The target is a ricin B lectin domain-containing protein from Actinomadura.

Target sequence: MRRPSKTGRRAALLTAATACLSLAAGPGATAAEARAAKPGPFYWIISVSSGKALMPYEHSKAAQAPIVQSLQGDYGAQHWKIEGAGNLRVLRNRHSKHCVMASLPAGGLLRQFHCRDYWDQEPNSATRQTWIPSGYDDMWAGKPITWRSYYGGLGCITVYGAAAFNKPCDGSVKQQFRLVHVPGT

Starting minibinder: MSDDDDDAVNAELDRYVNRLEELVHRSGSDTAASDKVIRQVFRFQMQNKTRAAIAYLKAVLAKLE

A model of the two together, with the target as the first chain:
């Protein structure tokens, strides 16, 4: 009898790897699942221009809370998981569990919002939460990169003052960021 | 008026933010005081009042200098 997927059609497709767990073969599969259950890796997203880390305003867990830059510290609100496939990335906050979302139209504040598989329900929100790094290898190497919104015309993550925005991509240092790995994650 | 059309004003804001933070760092002062000022700057940015944020920072810096 074929085991159903975990939940729903999207979860069923995502659980193809889980279906292989019917094998009680060796501790290796269990150990791999235990390693996969670890949180992380997590990163600070550091502005090249200011040296500050992106985070939700006041460590907020609220949807729609604005994203700010703040002095780097070891806070879960400053830790981000860089999820996705290839050059299409979602920036999930460790503390709030929300994803960075571009404002529509361009020029507004970045905010966090519920991370969604948006292709089925809210494709506008999903594409506004999807970011394209200017260089995939540079991104993982912790070199300066830009974050361009996958939603066309919304521009790049940009910092001024305390705030973060999505503004037309201009190559300026205000639009350059580095991933810095959070030790132990 | 959109702040997207006035990148020069945003750059000016950054210069004043940097000056404040440099003064606090040099003085060895508690960053809690600068945090309060920076939170007020952000509140102006939320309201699209970047020039008010600059004016506020100028007043704060005048008292610190």
């Amino acid at each position: 009898m074929r085991r159903p997927s975990k939940t729903g059609r999207r979860a069923a497709l995502l659980t193809a790897a889980t279906a292989c767990l019917s094998l009680a073969a060796g501790p290796g599969a269990t150990a791999a699942e235990a390693r996969a259950a670890k949180p992380g890796p997590f990163y600070w997203i550091i502005s090249v221009s200011s040296g500050k880390a992106l985070m939700p305003y006041e460590h907020s867990k609220a949807a729609q809370a604005p994203i700010v830059q703040s002095l780097q510290g070891d806070y879960g609100a400053q830790h981000w998981k860089i999820e996705g496939a290839g050059n299409l990335r979602v920036l999930r906050n460790r503390h709030s569990k929300h994803c960075v979302m571009a404002s529509l139209p361009a020029g507004g504040l970045l905010r966090q919002f519920h991370c969604r598989d948006y292709w089925d329900q809210e494709p506008n929100s999903a594409t506004r939460q999807t970011w394209i790094p200017s260089g995939y290898d540079d991104m993982w190497a912790g070199k300066p990169i830009t974050w361009r919104s996958y939603y066309g015309g919304l521009g790049c993550i940009t910092v001024y003052g305390a705030a973060a925005f999505n503004k037309p991509c201009d190559g300026s240092v205000k639009q350059q960021f580095r991933l810095v790995h959070v030790p132990g994650t | 008026m959109s702040d997207d059309d006035d990148d020069a004003v945003n750059a000016e804001l950054d210069r004043y933010v940097n000056r404040l933070e440099e003064l606090v760092h040099r003085s060895g002062s508690d960053t809690a005081a600068s945090d309060k000022v920076i939170r007020q700057v952000f509140r102006f940015q939320m309201q699209n009042k970047t020039r008010a944020a600059i004016a506020y920072l100028k007043a704060v810096l005048a008292k610190l200098e």

All structures and outcomes described here come from computation, with none measured by experiment.

## Variant 1: position 38

The first substitution is methionine in place of Ile38, a residue of the binder's second helix that only grazes the target's Ala162. It is predicted to boost binding, and the variant becomes the incumbent. Met38 packs against that alanine, probably because its longer, flexible side chain reaches a loop that branched isoleucine could only approach.

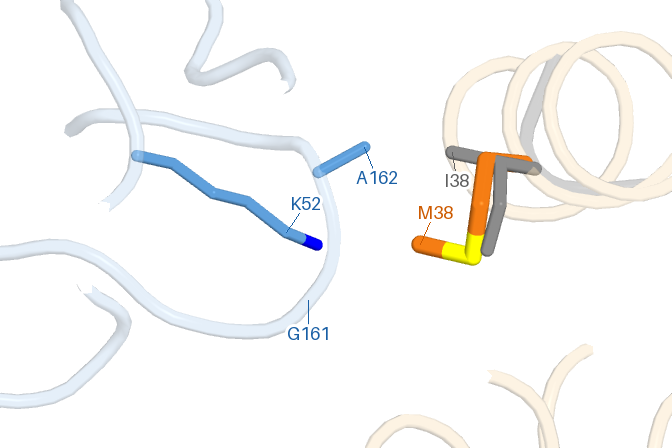
Methionine in place of Ile38 near the target's Lys52, Gly161 and Ala162, with the old side chain gray, the new one orange and target residues blue. Dashes in these pictures mark polar contacts in a single prediction; the discussion ignores those that don't recur across predictions.

## Variant 2: position 39

Tyrosine is tried in place of Arg39, which lightly touches the target's Tyr57 and Glu58 from the second helix. Binding is predicted to diminish, so the arginine stays. Tyr39 packs on the target's Tyr57 and Met1, but a contact with a chain terminus may be worth little, and a positive charge near the target's Glu58 is lost.

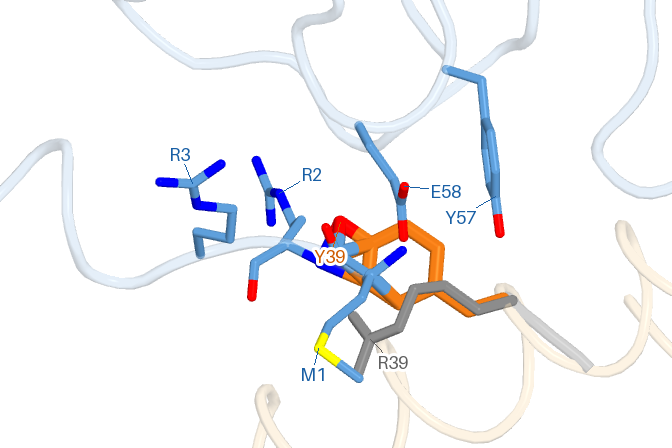
Tyrosine in place of Arg39, with the target's Met1, Tyr57 and Glu58.

## Variant 3: position 11

On the binder's first helix, aspartate goes in place of Ala11, which has no consistent contact with the target. Predicted binding is essentially unchanged, and the substitution is not kept. Asp11 forms a salt bridge with the target's Lys174, perhaps adding little because the binder's Asp14 already pairs with that lysine.

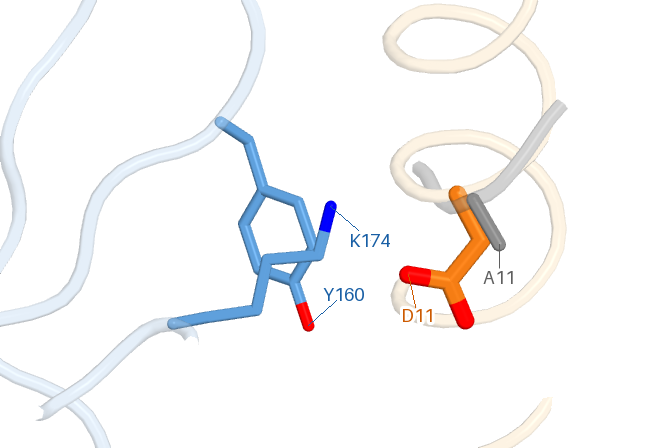
Aspartate in place of Ala11, with the target's Tyr160 and Lys174.

## Variant 4: position 46

This variant has glycine in place of Met46, which packs on the target's Leu109 from the second helix. The change is predicted to diminish binding sharply and is discarded. No reliable binding arrangement emerges. Glycine offers no side chain for the hydrophobic contact and may also weaken the helix.

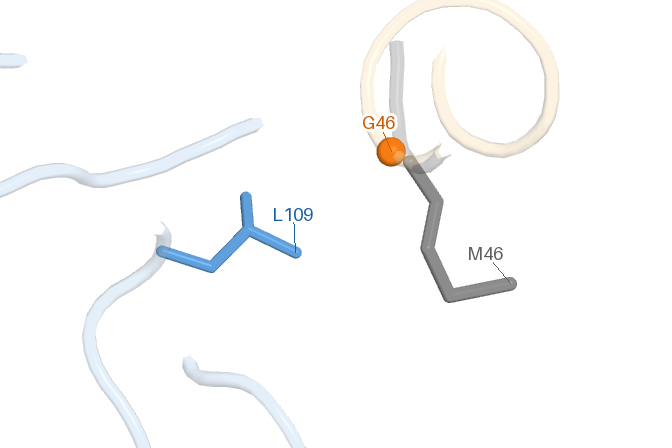
Glycine in place of Met46 near the target's Leu109, overlaid on the incumbent's pose.

## Variant 5: position 45

Leucine is introduced in place of Gln45, a second-helix residue that hydrogen-bonds to the backbone of the target's Tyr160, Ala162 and Ala163 and packs on Ala163. The substitution is predicted to diminish binding greatly, and the glutamine stays. The variant cannot be placed on the target with confidence. The glutamine amide, which both donates and accepts hydrogen bonds, probably fixes the helix against this loop in a way that a hydrocarbon cannot.

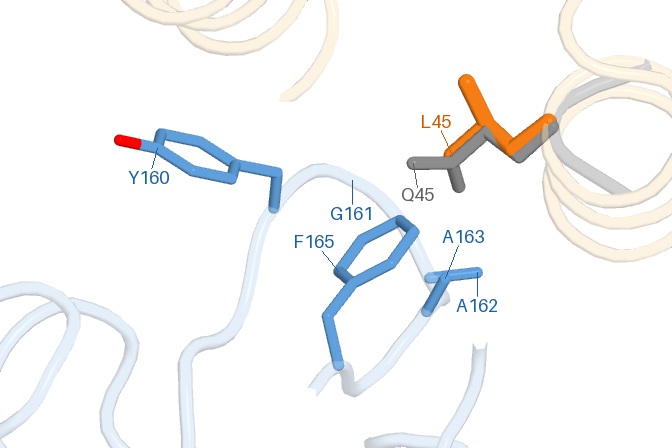
Leucine in place of Gln45 beside the target's Tyr160 to Ala163, overlaid on the incumbent's pose.

## Variant 6: positions 10, 14 and 39

The binder receives glutamine in place of Asn10, asparagine in place of Asp14 and glutamine in place of Arg39. Asn10 and Asp14 both pack on the target's Tyr160, and Asp14 also hydrogen-bonds to its Gly161 backbone and pairs with its Lys174. Arg39 brushes the target's Tyr57 and Glu58.

Together they are predicted to diminish binding severely, and none is kept. The pose becomes uncertain. Losing the charge of Asp14 is a plausible cause, though the effects cannot be separated.

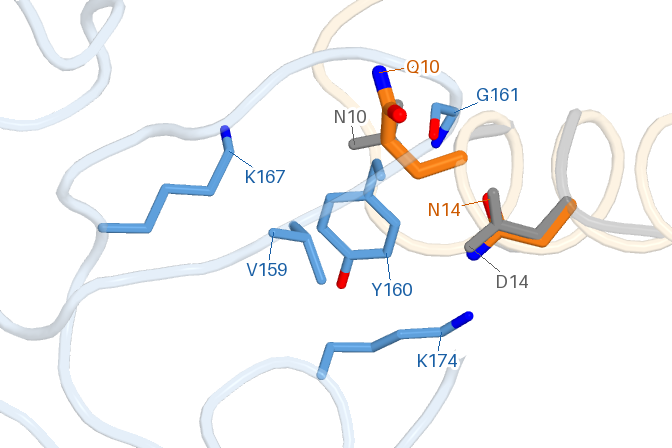
Glutamine in place of Asn10 and asparagine in place of Asp14 near the target's Tyr160, Gly161 and Lys174, overlaid on the incumbent's pose.

## Variant 7: position 42

Here tyrosine stands in place of Phe42, whose ring extends from the second helix to the target's Tyr57, Pro66, Val68, Leu109, Ala162 and Ala163. This is predicted to diminish binding steeply, and the incumbent holds. Tyr42 keeps these contacts except that with the target's Leu109. Its added hydroxyl may be hard to accommodate in a tight, largely nonpolar site.

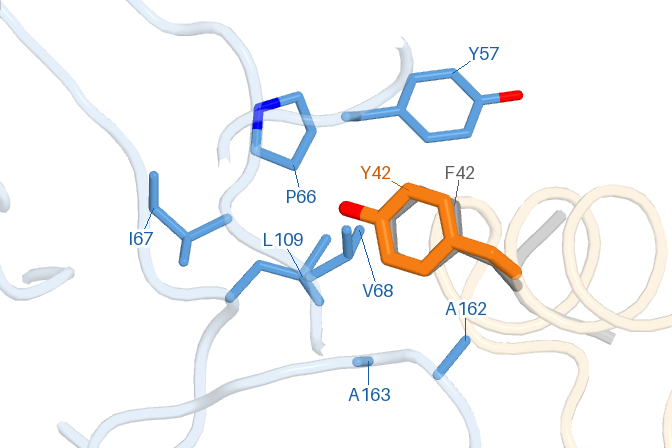
Tyrosine in place of Phe42 among the target's Tyr57, Pro66, Val68, Leu109, Ala162 and Ala163.

## Variant 8: position 21

Serine is tested in place of Glu21, which forms a salt bridge from the first helix to the target's Lys52. Binding is predicted to diminish greatly, so the glutamate remains. No dependable pose is found. Serine is short and uncharged, and the result suggests that this ion pair helps to position the helix.

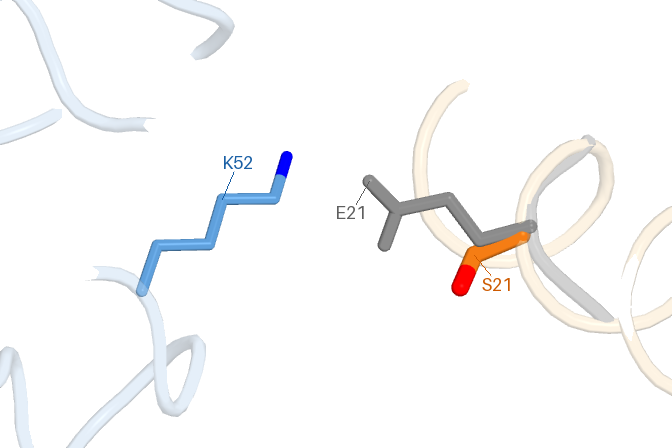
Serine in place of Glu21 near the target's Lys52, overlaid on the incumbent's pose.

## Variant 9: positions 39, 42 and 43

This variant combines histidine in place of Arg39, isoleucine in place of Phe42 and glutamate in place of Arg43. Both arginines skim the target's Tyr57, Arg39 also its Glu58, while Phe42 occupies the nonpolar site beside them. The set is predicted to diminish binding sharply and is dropped.

His39 packs on the target's Tyr57, Glu43 hydrogen-bonds to it, and the binder's Met46 gains contact with the target's Tyr57 and Pro66. However, Ile42 misses the target's Pro66, Leu109 and Ala163, and the binder's Gln45 stops packing on Ala163. Poorer fit and a more negative surface near the target's Glu58 could both contribute.

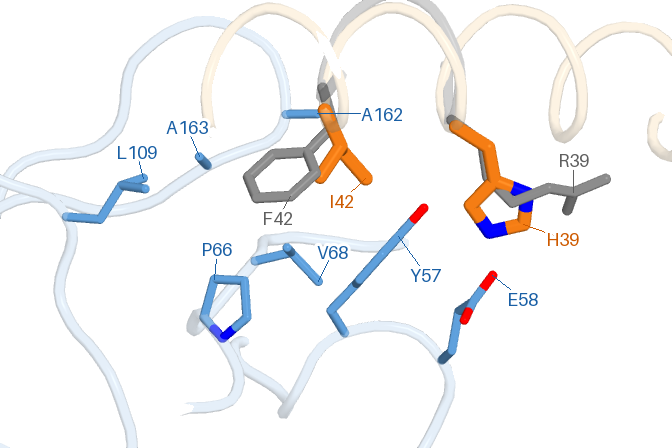
Histidine in place of Arg39 and isoleucine in place of Phe42, with the target's Tyr57, Glu58, Pro66 and Val68.

## Variant 10: position 42

The sole substitution is leucine in place of Phe42, the ring lying between the target's Tyr57 and Ala163. It is predicted to diminish binding and is not adopted. Leu42 loses the target's Pro66 and Leu109. The binder's Met46 picks up that proline, but its Gln45 no longer packs on the target's Ala163. Leucine may be bulky enough to disturb its neighbors without reproducing the ring's fit.

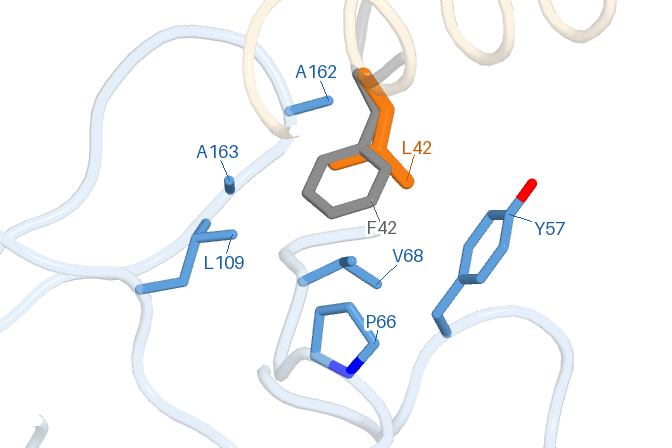
Leucine in place of Phe42, with the target's Tyr57, Pro66, Val68, Leu109, Ala162 and Ala163.

## Variant 11: positions 35, 42 and 43

Leucine in place of Phe42, at the same nonpolar site, is joined by proline in place of Asp35 and lysine in place of Arg43. Asp35 grazes the target's Leu71, and Arg43 its Tyr57. The combination is predicted to diminish binding strongly, leaving the incumbent in place.

Neither Pro35 nor Lys43 holds a contact, and Leu42 and Gln45 lose the same packing as before. The drop exceeds that for leucine alone, possibly because proline distorts the second helix.

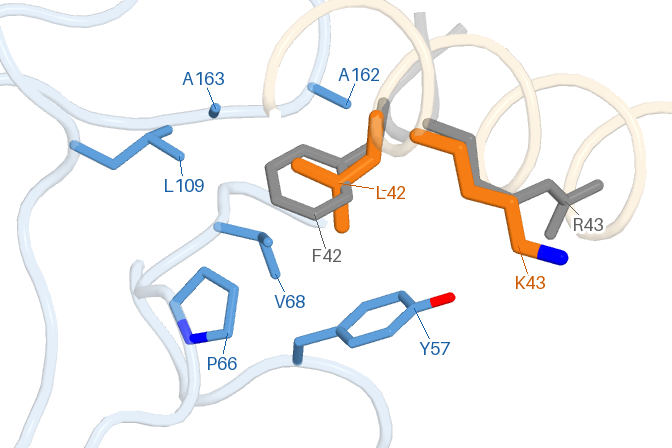
Leucine in place of Phe42 and lysine in place of Arg43, with the target's Tyr57, Pro66 and Val68.

## Variant 12: positions 17, 41 and 46

The substitutions are glutamine in place of Val17, methionine in place of Val41 and tryptophan in place of Met46. Val17 lies just within reach of the target's Lys52 and Gly161, Val41 brushes its Ala162, and Met46 packs on its Leu109. Binding is predicted to diminish severely, and all are discarded. The resulting pose is unreliable. Each new side chain is larger, so crowding is plausible, but no single one can be blamed.

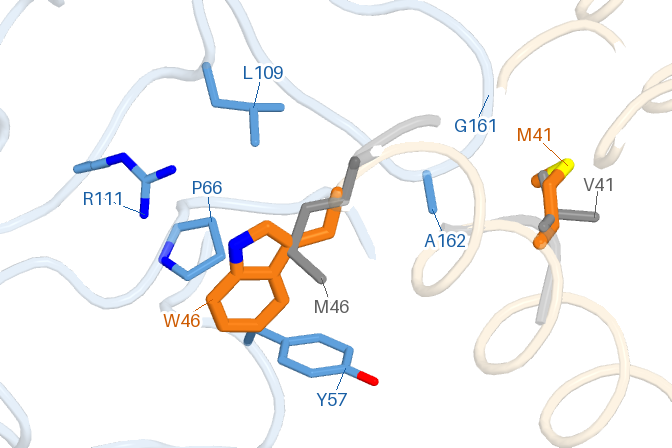
Methionine in place of Val41 and tryptophan in place of Met46, with the target's Tyr57, Pro66, Leu109 and Ala162.

## Variant 13: position 43

Lysine in place of Arg43, which lightly touches the target's Tyr57, is now tested alone. The variant is predicted to bind about as well as the incumbent, which is retained. Lys43 preserves the charge and the glancing contact. The extra loss in variant 11 therefore more likely arises from the proline or from the combination.

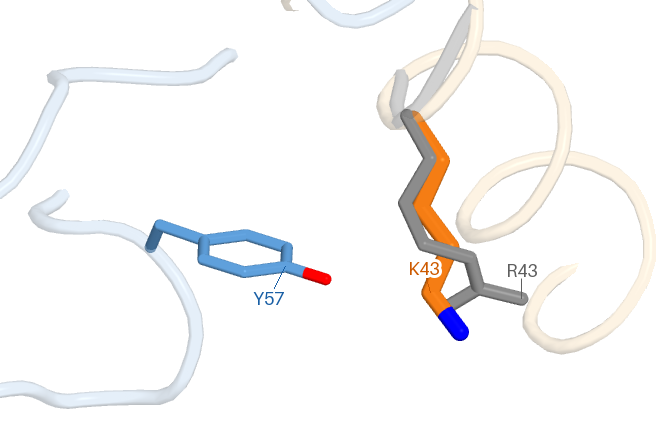
Lysine in place of Arg43 beside the target's Tyr57.

## Variant 14: position 42

Alanine goes in place of Phe42, which contacts the target's Tyr57, Pro66, Val68, Leu109, Ala162 and Ala163. The change is predicted to boost binding and is carried forward.

Ala42 packs only on the target's Tyr57, but its neighbors in the binder gain: Arg43 hydrogen-bonds to that tyrosine, Met46 packs on it, and Arg39 packs on the target's Glu58. A very small side chain may let the helix settle closer. On this reading, leucine and isoleucine give up the ring's fit without freeing enough room, while tyrosine only adds bulk.

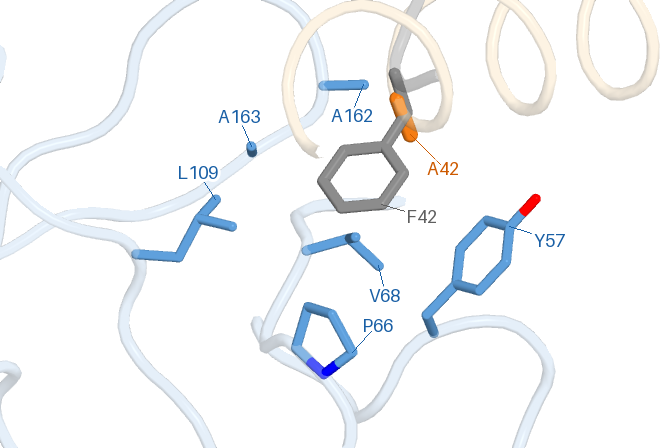
Alanine in place of Phe42, with the target's Tyr57, Pro66, Val68, Leu109, Ala162 and Ala163.

## Variant 15: positions 14, 21 and 45

This variant carries asparagine in place of Asp14, tyrosine in place of Glu21 and isoleucine in place of Gln45. The original acids pair with the target's Lys174 and Lys52, respectively, while Asp14 and Gln45 both hydrogen-bond to its backbone between Tyr160 and Ala163. The trio is predicted to diminish binding greatly and is rejected.

The binder adopts a different pose, with Asn14 at the target's Gly108 and Leu109, Tyr21 on its Tyr160, Ala163 and Phe165, and Ile45 on its Pro66. The lost polar contacts probably defined the original orientation, and the new packing does not appear to compensate.

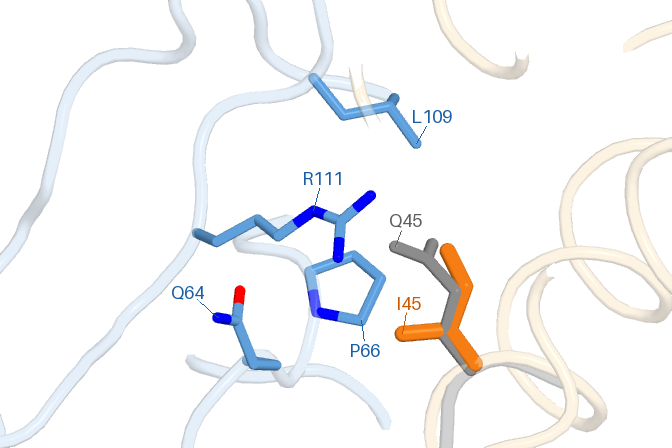
Isoleucine in place of Gln45 near the target's Gln64, Pro66, Leu109 and Arg111, with the old binder overlaid on the new pose.

## Variant 16: positions 14, 38 and 45

The binder takes glutamate in place of Asp14, histidine in place of Met38 and glutamate in place of Gln45. Asp14 engages the target's Tyr160, Gly161 and Lys174, Met38 packs on its Ala162, and Gln45 bonds to the backbone of that loop. These changes are predicted to diminish binding sharply, and the incumbent stands.

No well-defined complex results. Glu45 cannot donate hydrogen bonds as the amide does, Glu14 may be too long, and His38 is more polar than methionine. Any of these could be responsible.

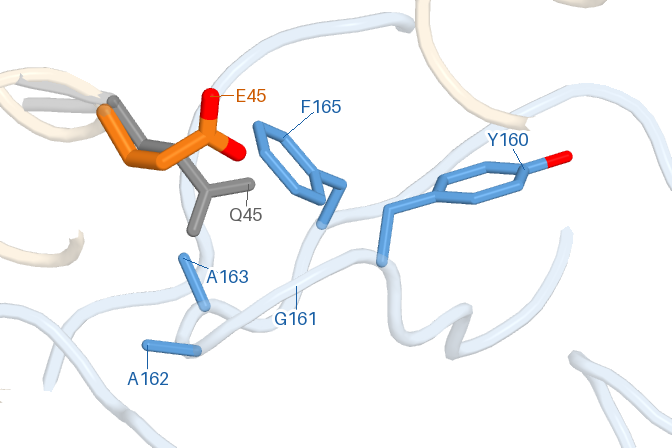
Glutamate in place of Gln45 beside the target's Tyr160 to Ala163, overlaid on the incumbent's pose.

## Variant 17: positions 6, 11 and 35

Glutamate in place of Asp6 and aspartate in place of Ala11, on the first helix, accompany glutamate in place of Asp35, on the second. None of the original residues has a persistent target contact in the incumbent. Together the substitutions are predicted to boost binding, and all are kept.

Glu6 forms a salt bridge with the target's Lys167, Glu35 packs on its Leu71, and Asp11 grazes its Tyr160 and Lys174. The binder's Arg39 loses a salt bridge with the target's Glu58. The longer reach of the glutamates may explain the gain, since Asp11 alone made little difference earlier, but neither is tested separately.

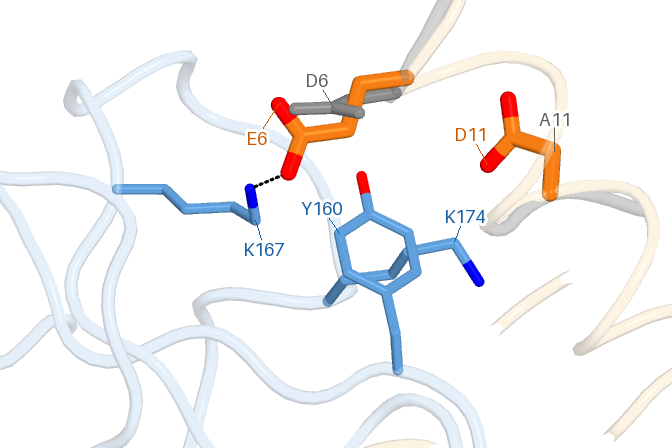
Glutamate in place of Asp6 and aspartate in place of Ala11, with the target's Tyr160, Lys167 and Lys174.

## Variant 18: position 13

Glutamine is tried in place of Leu13, which packs on the target's Gly161 from the first helix. Binding is predicted to diminish, and the leucine stays. Gln13 touches the same glycine, so the contacts alone do not explain the loss. A polar amide may be less suited to this sheltered position.

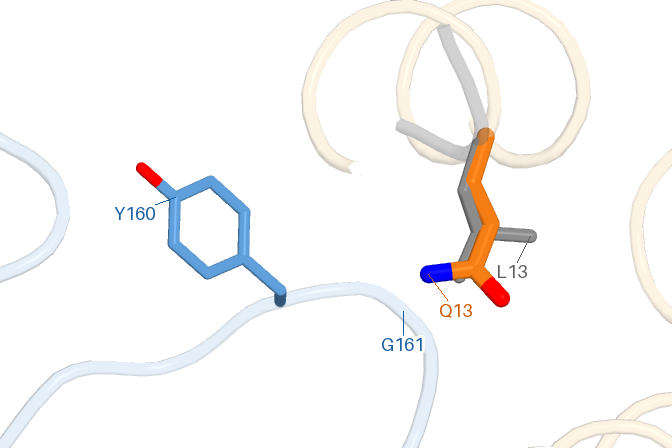
Glutamine in place of Leu13, with the target's Tyr160 and Gly161.

## The final design and the target's preferences

Variant 17 is the best design overall and is predicted to bind far better than the starting minibinder, with a confidently modelled interface. It carries Glu6, Asp11, Glu35, Met38 and Ala42.

Final sequence: MSDDDEDAVNDELDRYVNRLEELVHRSGSDTAASEKVMRQVARFQMQNKTRAAIAYLKAVLAKLE

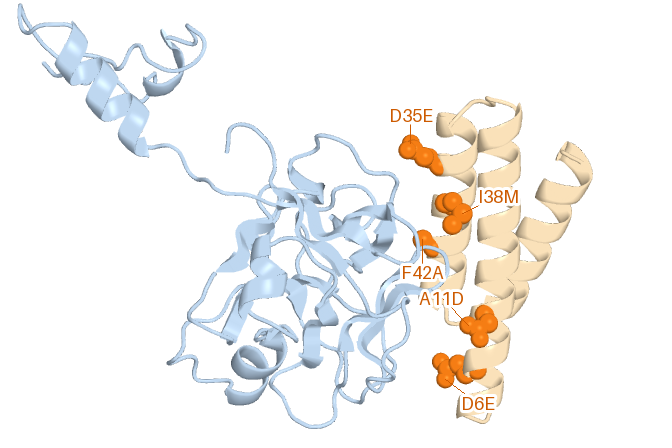
The final complex, with the target pale blue, the binder pale orange and the side chains that differ from the start as orange spheres.

The predictions favor a binder that holds the target's Tyr160 to Ala163 segment with both helices. Gln45 supplies an amide for its backbone, Asn10 and Asp14 lie against its tyrosine, and nonpolar Leu13, Met38 and Val41 pack on its glycine and first alanine. Acidic binder residues are favored opposite the target's lysines: Glu21 at Lys52 and, on evidence from combined substitutions only, Asp14 at Lys174 and Glu6 at Lys167.

Along the second helix, the predictions favor alanine at position 42, flanked by Arg43, which meets the target's Tyr57 and Glu58, and hydrophobic Met46, which covers its Tyr57, Pro66 and Leu109. The binder's Thr31 and Glu35 extend the interface to the target's Leu71.

They disfavor removing the amide at binder position 45, the charge at 21 or the side chain at 46. They also disfavor glutamine at 13, tyrosine at 39, and leucine or tyrosine at 42, where a methyl group appears to serve the neighboring contacts best.